# Designing an antibody Fv against Escherichia coli TorS

The target, from the hybrid sensory histidine kinase TorS: MAGIIYTTCLPLLDEIDIARASQDSEKIKRAAHQLKSSCSSLGMRIASQLCAQLEQQPLSAPLPHEEITRSVAALEAWLHKKDLNAI

The starting Fv, numbered sequentially along each chain: VH: EVQLLQSGAELVRPGALVKLSCKASGFDLSYNKIHWVKQRPEQGLEWFGWIFPATGETIYDPKFQGKASITADTSSNTAYLQLSSLTSEDTAVYYCAGSGMFSPTLLYWGQGTSVTVSS VL: DVLMTQTPLSLPVSLGDQASISCRSSQSLVDSLGVNLLEWYLQKPGQSPKLLIYKATNRLSGVPDRFSGSGSGTDFTLKISRVEAEDLGVYYCFQHEQTPLTFGGGTKLEIK

This is the structural model for those sequences.
Amino acid sequence: MAGIIYTTCLPLLDEIDIARASQDSEKIKRAAHQLKSSCSSLGMRIASQLCAQLEQQPLSAPLPHEEITRSVAALEAWLHKKDLNAI
Amino acid sequence: EVQLLQSGAELVRPGALVKLSCKASGFDLSYNKIHWVKQRPEQGLEWFGWIFPATGETIYDPKFQGKASITADTSSNTAYLQLSSLTSEDTAVYYCAGSGMFSPTLLYWGQGTSVTVSS
Amino acid sequence: DVLMTQTPLSLPVSLGDQASISCRSSQSLVDSLGVNLLEWYLQKPGQSPKLLIYKATNRLSGVPDRFSGSGSGTDFTLKISRVEAEDLGVYYCFQHEQTPLTFGGGTKLEIK
């Protein structure tokens, strides 16, 4: 799970940032489509829904960055707590 | 439309302190890092730090620690660069630049602020 | 620190010529995913720098296809197939594989 987030989701967020800076709606749609699939596979329902909106309205829809970041932070906090309890 | 608007030119004396601003419009500093880049007259570009305003986290080139202090105010969507103990070596144009949350690719650039340190 | 060496420092050309700019890093710029964290920026006279190429080879949307980036690891090249007047300025390579982030010294593309 964590490996896919860092190897797939974060690079796609970066591609969205770059494509938004150049207002390339087709690149945003393509990255959002791939990110939607990755988010669904990871059980990130809210993030996947934001990606679907972004795919439909690439220049105006809300970005999924905060939701994905929150999901990553929650997972990392849970893993850290598990490590402390294992001691 | 994304813009980074920097404060006006500064003419200051050696030993003084100056605070430069970089106001973002068209994007929210909660999702971006703001970088600062120095360009001395007739010389190249030198990156010296960024801030992630959402967390307040900063990273500096060690050569600029103690010289530069990078801050941000998310309520005004503005980043700041404070330069202290100014010398002639600090005479430069200072750019702010915006990147996304993760890759420090410099996607947006301010127009630059000229700082002249004159004795 | 990663040292970025650009050559040449000055590149005089005639309009319509091909231009080639080299950037060499003191350390590999390849990340754990195999991506080259190398970018090219152009600063036209009196302007702020602008991104042209990211991940060594990817043109930013809107950058003409006469610009191409190549190379990997420590050795990178920017080529302009047919130089136009709007291409004049100073080109910088930039690495963000590690901090501090570093620029090359710049290559000034100018008319003969």

All structures here are computed, so every effect on binding is a prediction rather than a measurement.

Design 1. The variant with heavy-chain Tyr108 to Met and light-chain Leu60 to His is predicted to bind far worse than the incumbent, here the starting design. Tyr108 originally rests against target Ala21, and Leu60 against target Ser22. The variant yields no reliable docked structure. Losing the aromatic ring or adding a polar imidazole could disturb this patch, but the two effects cannot be separated.

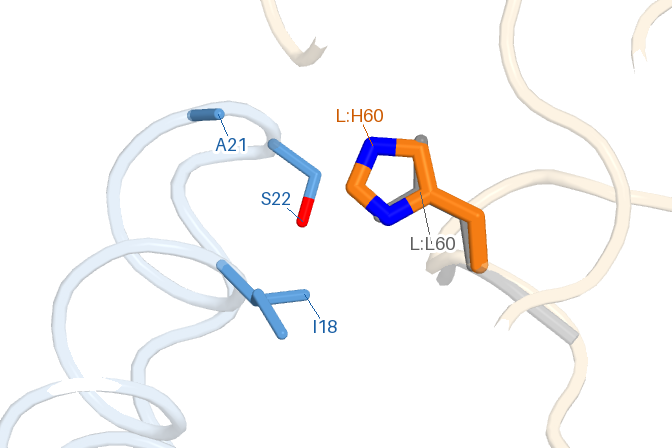
Light-chain Leu60 to His near target Ile18, Ala21 and Ser22, with the old side chain gray, the new one orange and target residues blue. Each close-up shows one of several predicted models, with close polar atoms joined by dashes; some don't hold up in repeat predictions, and the text doesn't count them.

Design 2. With heavy-chain Tyr31 to Ser and light-chain Ser61 to Pro, the Fv is expected to bind worse. Tyr31 lies against target Glu66 and hydrogen-bonds to it, whereas the short serine hardly reaches. Pro61 touches target Ser22 and Asp24 but has no donor to preserve Ser61's hydrogen bond to Asp24. Heavy-chain Met101 also loses target Thr69. Either missing hydrogen bond may contribute.

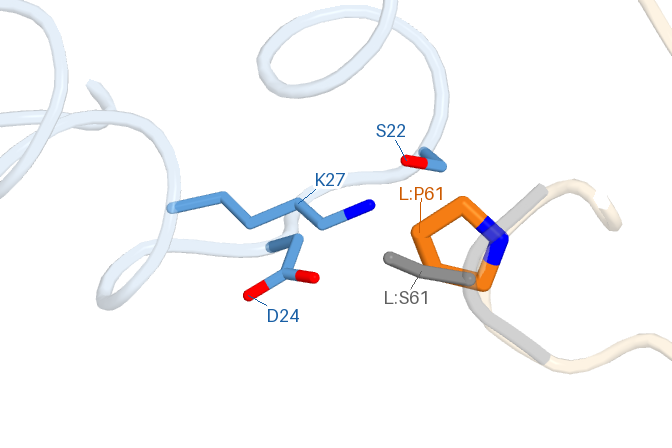
Light-chain Ser61 to Pro, with target Ser22, Asp24 and Lys27.

Design 3. Heavy-chain Gly100 to Pro, in CDR-H3, is predicted to be detrimental to binding. Proline presses against target Asp17, which glycine only grazes, but neighboring heavy-chain Met101 loses contact with target His65. Glycine permits backbone angles that proline forbids, so the loop may be gaining one contact at the expense of its overall fit.

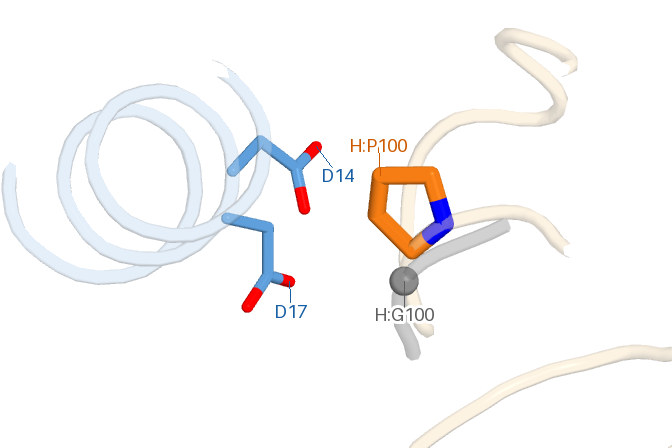
Heavy-chain Gly100 to Pro, with target Asp14 and Asp17.

Design 4. Heavy-chain Ser103 to Asp together with light-chain Ser61 to Glu likely gives a much poorer binder. Ser103 sits against target Asp14, and Ser61 hydrogen-bonds to target Asp24. Each replacement puts a carboxylate where a hydroxyl faces an acid. Repulsion is a plausible cause, although no dependable model of the complex emerges to show it.

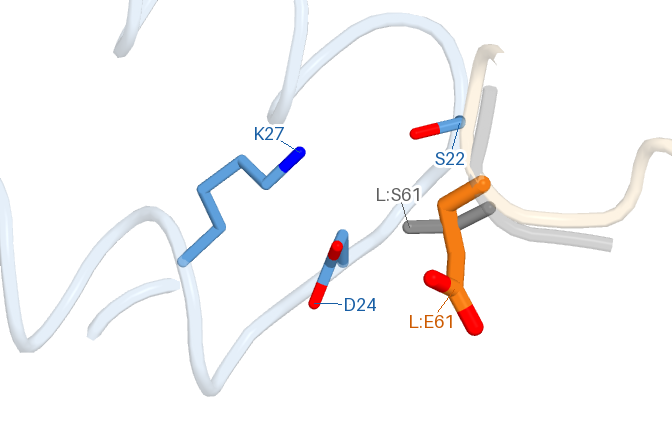
Light-chain Ser61 to Glu, with target Ser22, Asp24 and Lys27.

Design 5. The variant with heavy-chain Ala54 to Arg and heavy-chain Pro104 to Asn outperforms the incumbent in predicted binding. Ala54, in CDR-H2, has no lasting target contact, while the long, positive arginine forms a salt bridge with target Glu66, despite approaching the like-charged target Arg70. Position 104 makes no steady contact before or after. The salt bridge is the visible explanation, but removing a proline could also alter CDR-H3. Both replacements are carried forward.

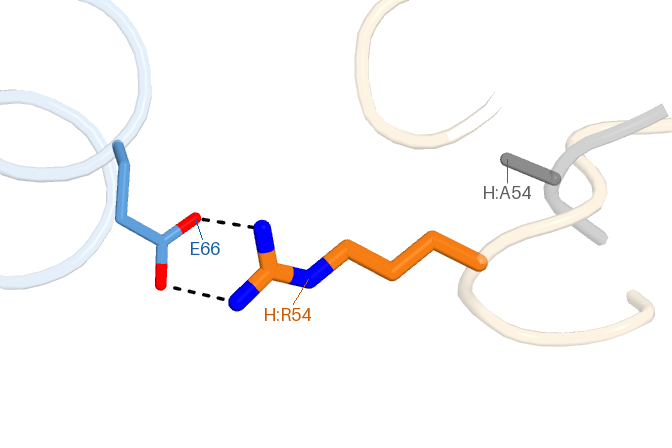
Heavy-chain Ala54 to Arg, with target Glu66.

Design 6. If heavy-chain Gly56 to Leu and light-chain Gln98 to Ser are made, the Fv should bind about equally well in the prediction. Neither position engages the target consistently with either residue. Belonging to a CDR does not guarantee a place in the interface, and the incumbent stays.

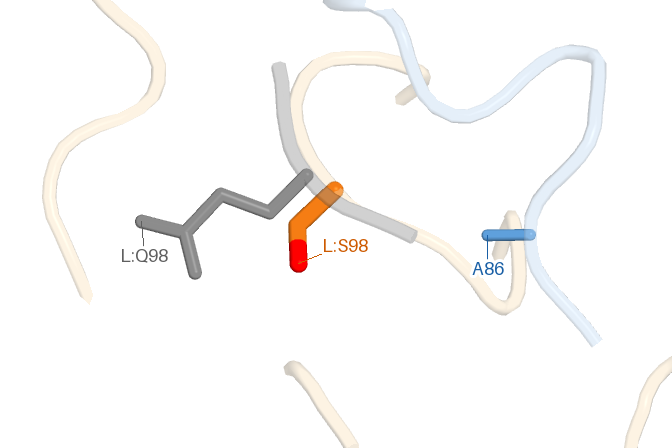
Light-chain Gln98 to Ser, with target Ala86.

Design 7. Heavy-chain Ser30 to Thr is predicted to be neutral for binding and is not retained. Threonine keeps the hydroxyl and adds a methyl group, but neither side chain at this CDR-H1 position has a stable contact with the target.

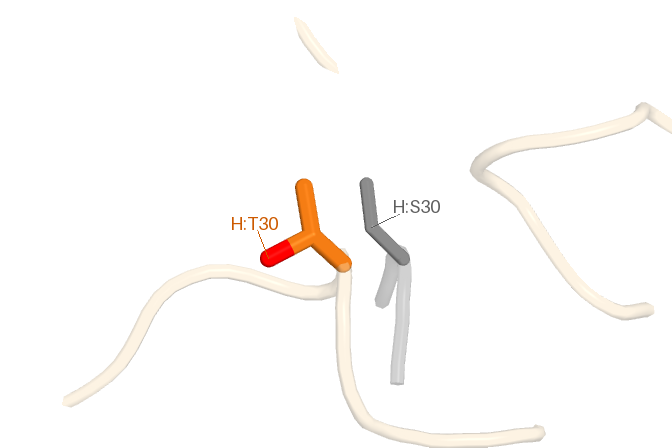
Heavy-chain Ser30 to Thr, with no target residue near enough to draw.

Design 8. Heavy-chain Leu29 to Ser with heavy-chain Tyr31 to Asp is likely on par with the incumbent, which stays. Position 29 remains out of contact. Asp31 gives up the tyrosine's packing against target His65 and Glu66, while light-chain Tyr54 gains a hydrogen bond to target Lys27. Either that bond compensates or Tyr31 contributes little in this background.

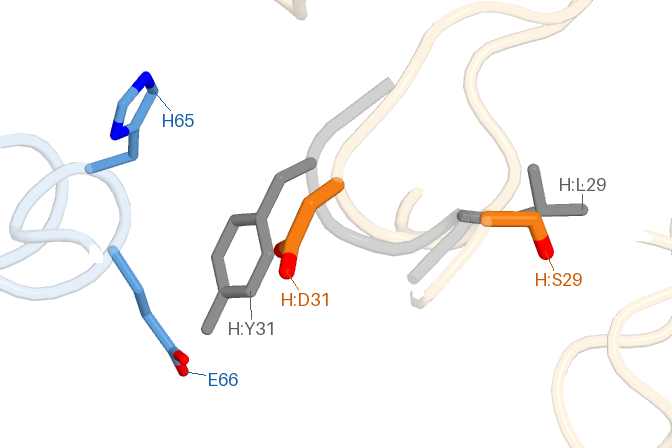
Heavy-chain Tyr31 to Asp and Leu29 to Ser, with target His65 and Glu66.

Design 9. For the variant with heavy-chain Thr58 to Ile and heavy-chain Phe102 to Asp, computed binding parallels the incumbent's. Position 58 has no steady contact either way. Phe102 covers target Leu10 and Leu13, whereas aspartate only brushes Leu10 and the binding pose moves. Trading hydrophobic packing for a charge would ordinarily be costly, and the contacts do not explain the tolerance. Neither replacement is kept.

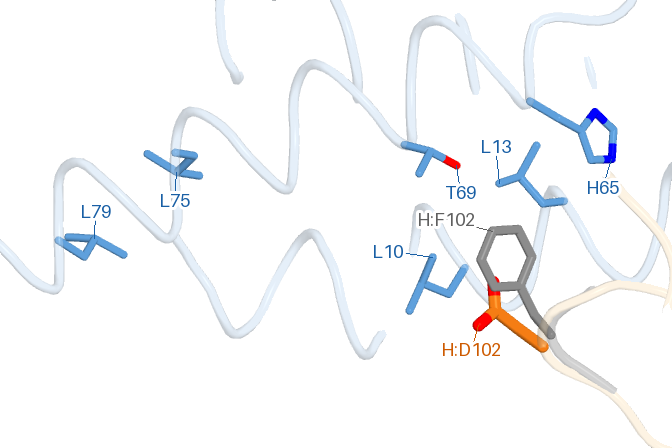
Heavy-chain Phe102 to Asp, with target residues including Leu10, Leu13, His65 and Thr69.

Design 10. With light-chain Leu60 to Phe, the Fv is expected to bind about as well as before. Leucine touches only target Ser22, while the larger ring also reaches Ile18 and Ala21. The pose shifts, and light-chain Ser61 gains a hydrogen bond to target Ser22. Extra contacts need not improve predicted affinity, and Leu60 stays.

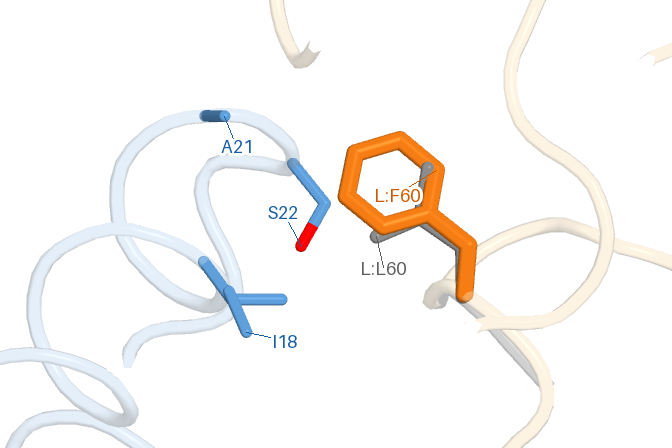
Light-chain Leu60 to Phe, with target Ile18, Ala21 and Ser22.

Design 11. Light-chain Tyr54 to Ser combined with light-chain Ser61 to Ala is predicted to harm binding. Tyr54, a framework residue, lies against target Ile18, which serine scarcely reaches. Ala61 still touches target Asp24 but lacks the hydroxyl for a hydrogen bond. Light-chain Leu60 picks up contact with Ile18, apparently too little to offset these losses.

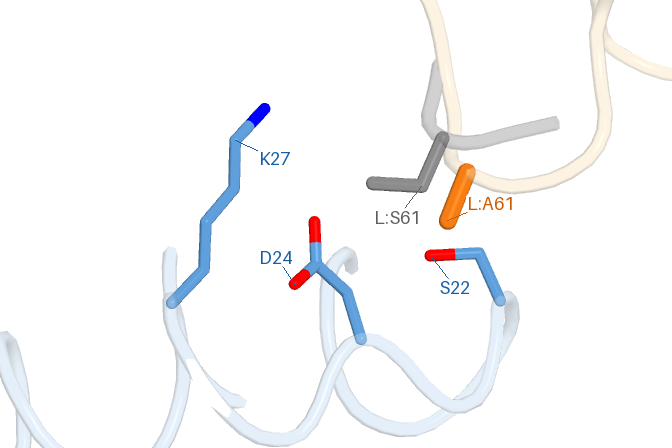
Light-chain Ser61 to Ala, with target Ser22, Asp24 and Lys27.

Design 12. Heavy-chain Thr55 to Asn with light-chain Ser32 to Gln likely matches the incumbent in binding. Both replace a hydroxyl with an amide that could form hydrogen bonds, but neither the old nor the new side chains find a steady partner on the target. The incumbent is unchanged.

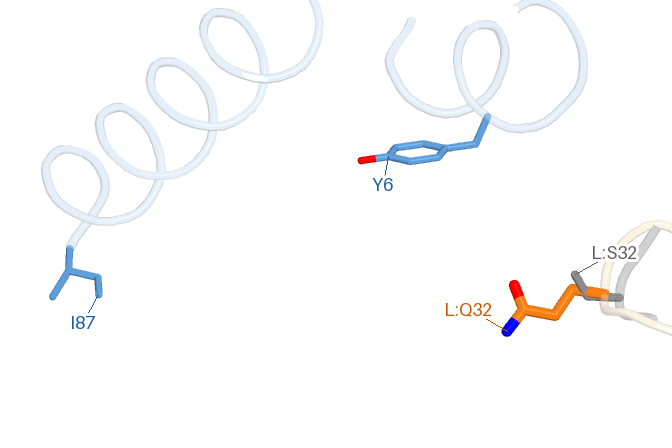
Light-chain Ser32 to Gln, with target Tyr6 and Ile87.

Design 13. The variant with heavy-chain Ser103 to His and light-chain Arg59 to Tyr underperforms the incumbent in predicted binding. Ser103 only skims target Asp14 here, while histidine packs against it and hydrogen-bonds to target Asp17. Position 59 grazes target Lys27 with either residue. The pose moves, and light-chain Tyr54 gains packing and a hydrogen bond with target Glu15. However, light-chain Lys55 loses its salt bridge to target Asp14, and heavy-chain Tyr31 loses target His65. The bulkier histidine may displace more useful interactions, though its effect is not isolated.

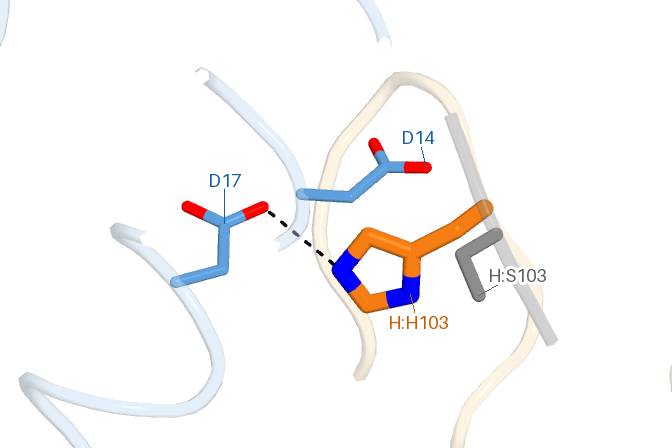
Heavy-chain Ser103 to His, with target Asp14 and Asp17.

Design 14. If heavy-chain Met101 to Pro is made, the Fv is predicted to bind better. Methionine touches target His65 and Thr69, and proline keeps only His65. Meanwhile, heavy-chain Phe102 gains target Val72, and heavy-chain Glu1 gains a hydrogen bond to target Gln23. Proline may hold CDR-H3 in a shape that seats the neighboring ring well. Compare design 3, one residue earlier: the value of a backbone constraint depends on its position. This variant becomes the incumbent.

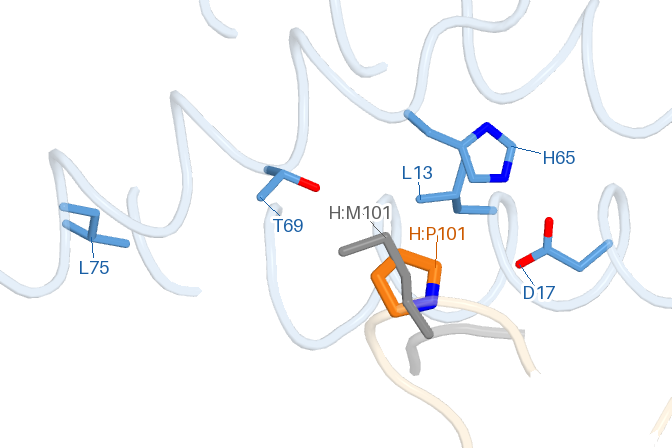
Heavy-chain Met101 to Pro, with target residues including Leu13, His65 and Thr69.

Design 15. Heavy-chain Phe102 to Leu together with light-chain Tyr54 to Phe is predicted to be strongly detrimental. Phe102 now spans target Leu10, Leu13, Thr69 and Val72, of which leucine retains only Leu13. Phe54 still rests on target Ile18 but has no hydroxyl. Heavy-chain Arg54 also no longer approaches target Arg70. The lost packing is suggestive, but design 9 tolerates aspartate at 102 in an earlier background, so the missing hydroxyl may matter too.

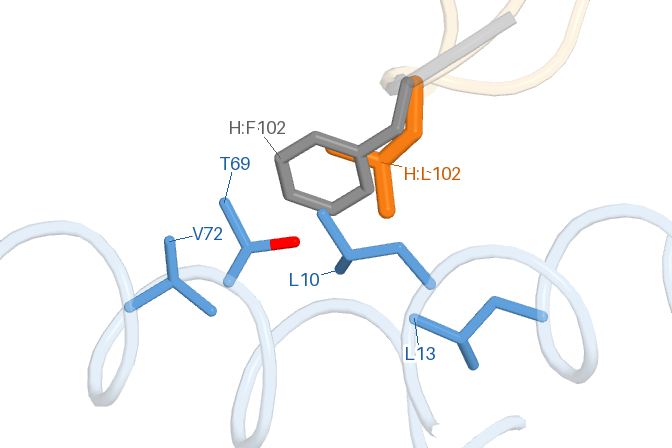
Heavy-chain Phe102 to Leu, with target Leu10, Leu13, Thr69 and Val72.

Design 16. Light-chain Tyr54 to Met likely makes a far poorer binder. Tyrosine packs against target Ile18, and with methionine no trustworthy pose is found. This single replacement shows that the prediction is sensitive to position 54 itself. Serine, phenylalanine and methionine all appear in poorer designs, suggesting that tyrosine's combination of ring and hydroxyl suits the site.

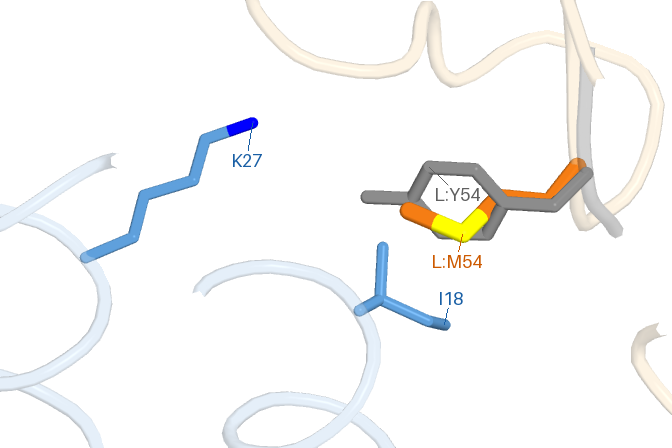
Light-chain Tyr54 to Met, with target Ile18 and Lys27.

The best overall is design 14, which carries heavy-chain Ala54 to Arg, Met101 to Pro and Pro104 to Asn. Its interface is modeled with confidence, and it is predicted to bind far better than the starting Fv.

Its sequence is: VH: EVQLLQSGAELVRPGALVKLSCKASGFDLSYNKIHWVKQRPEQGLEWFGWIFPRTGETIYDPKFQGKASITADTSSNTAYLQLSSLTSEDTAVYYCAGSGPFSNTLLYWGQGTSVTVSS VL: DVLMTQTPLSLPVSLGDQASISCRSSQSLVDSLGVNLLEWYLQKPGQSPKLLIYKATNRLSGVPDRFSGSGSGTDFTLKISRVEAEDLGVYYCFQHEQTPLTFGGGTKLEIK

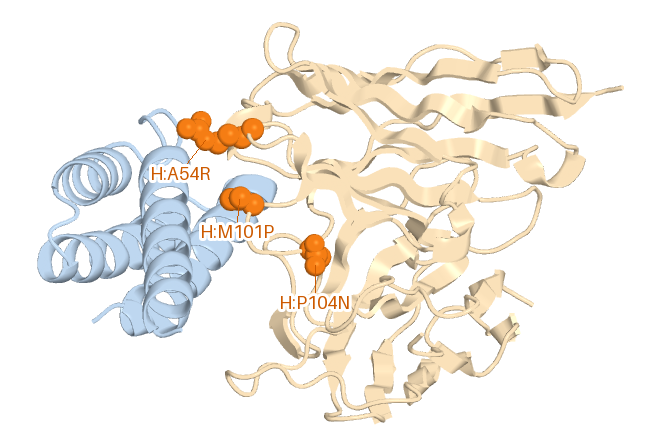
The final complex, with the target pale blue, the binder pale orange and side chains that differ from the start as orange spheres.

What does this target want? On its helical surface, the predictions favor a CDR-H3 with glycine at heavy-chain 100 and proline at 101. Heavy-chain Phe102 then covers target Leu10, Leu13, Thr69 and Val72, although the need for its ring is not established. Heavy-chain Leu107 and Tyr108 supply packing around target Ala21. Tyrosine at light-chain 54, against target Ile18, is the most clearly supported side chain to preserve, while light-chain 60 accepts either leucine or phenylalanine.

Opposite the target's acids, the predictions favor small hydrogen-bond donors and positive charge: heavy-chain Ser103 and light-chain Lys55 at Asp14, and light-chain Ser61 at Asp24. Heavy-chain Arg54 is favored in company with Asn104, though in the final model it packs against target Thr69 and its salt bridge to Glu66 is no longer seen.

The predictions argue against proline at heavy-chain 100 and against replacing light-chain Tyr54. On the weaker evidence of paired replacements, they also discourage acid or bulk at heavy-chain 103 and loss of the hydroxyl at light-chain 61. Replacements that reach no target residue and leave the loops' shape alone are expected to change little.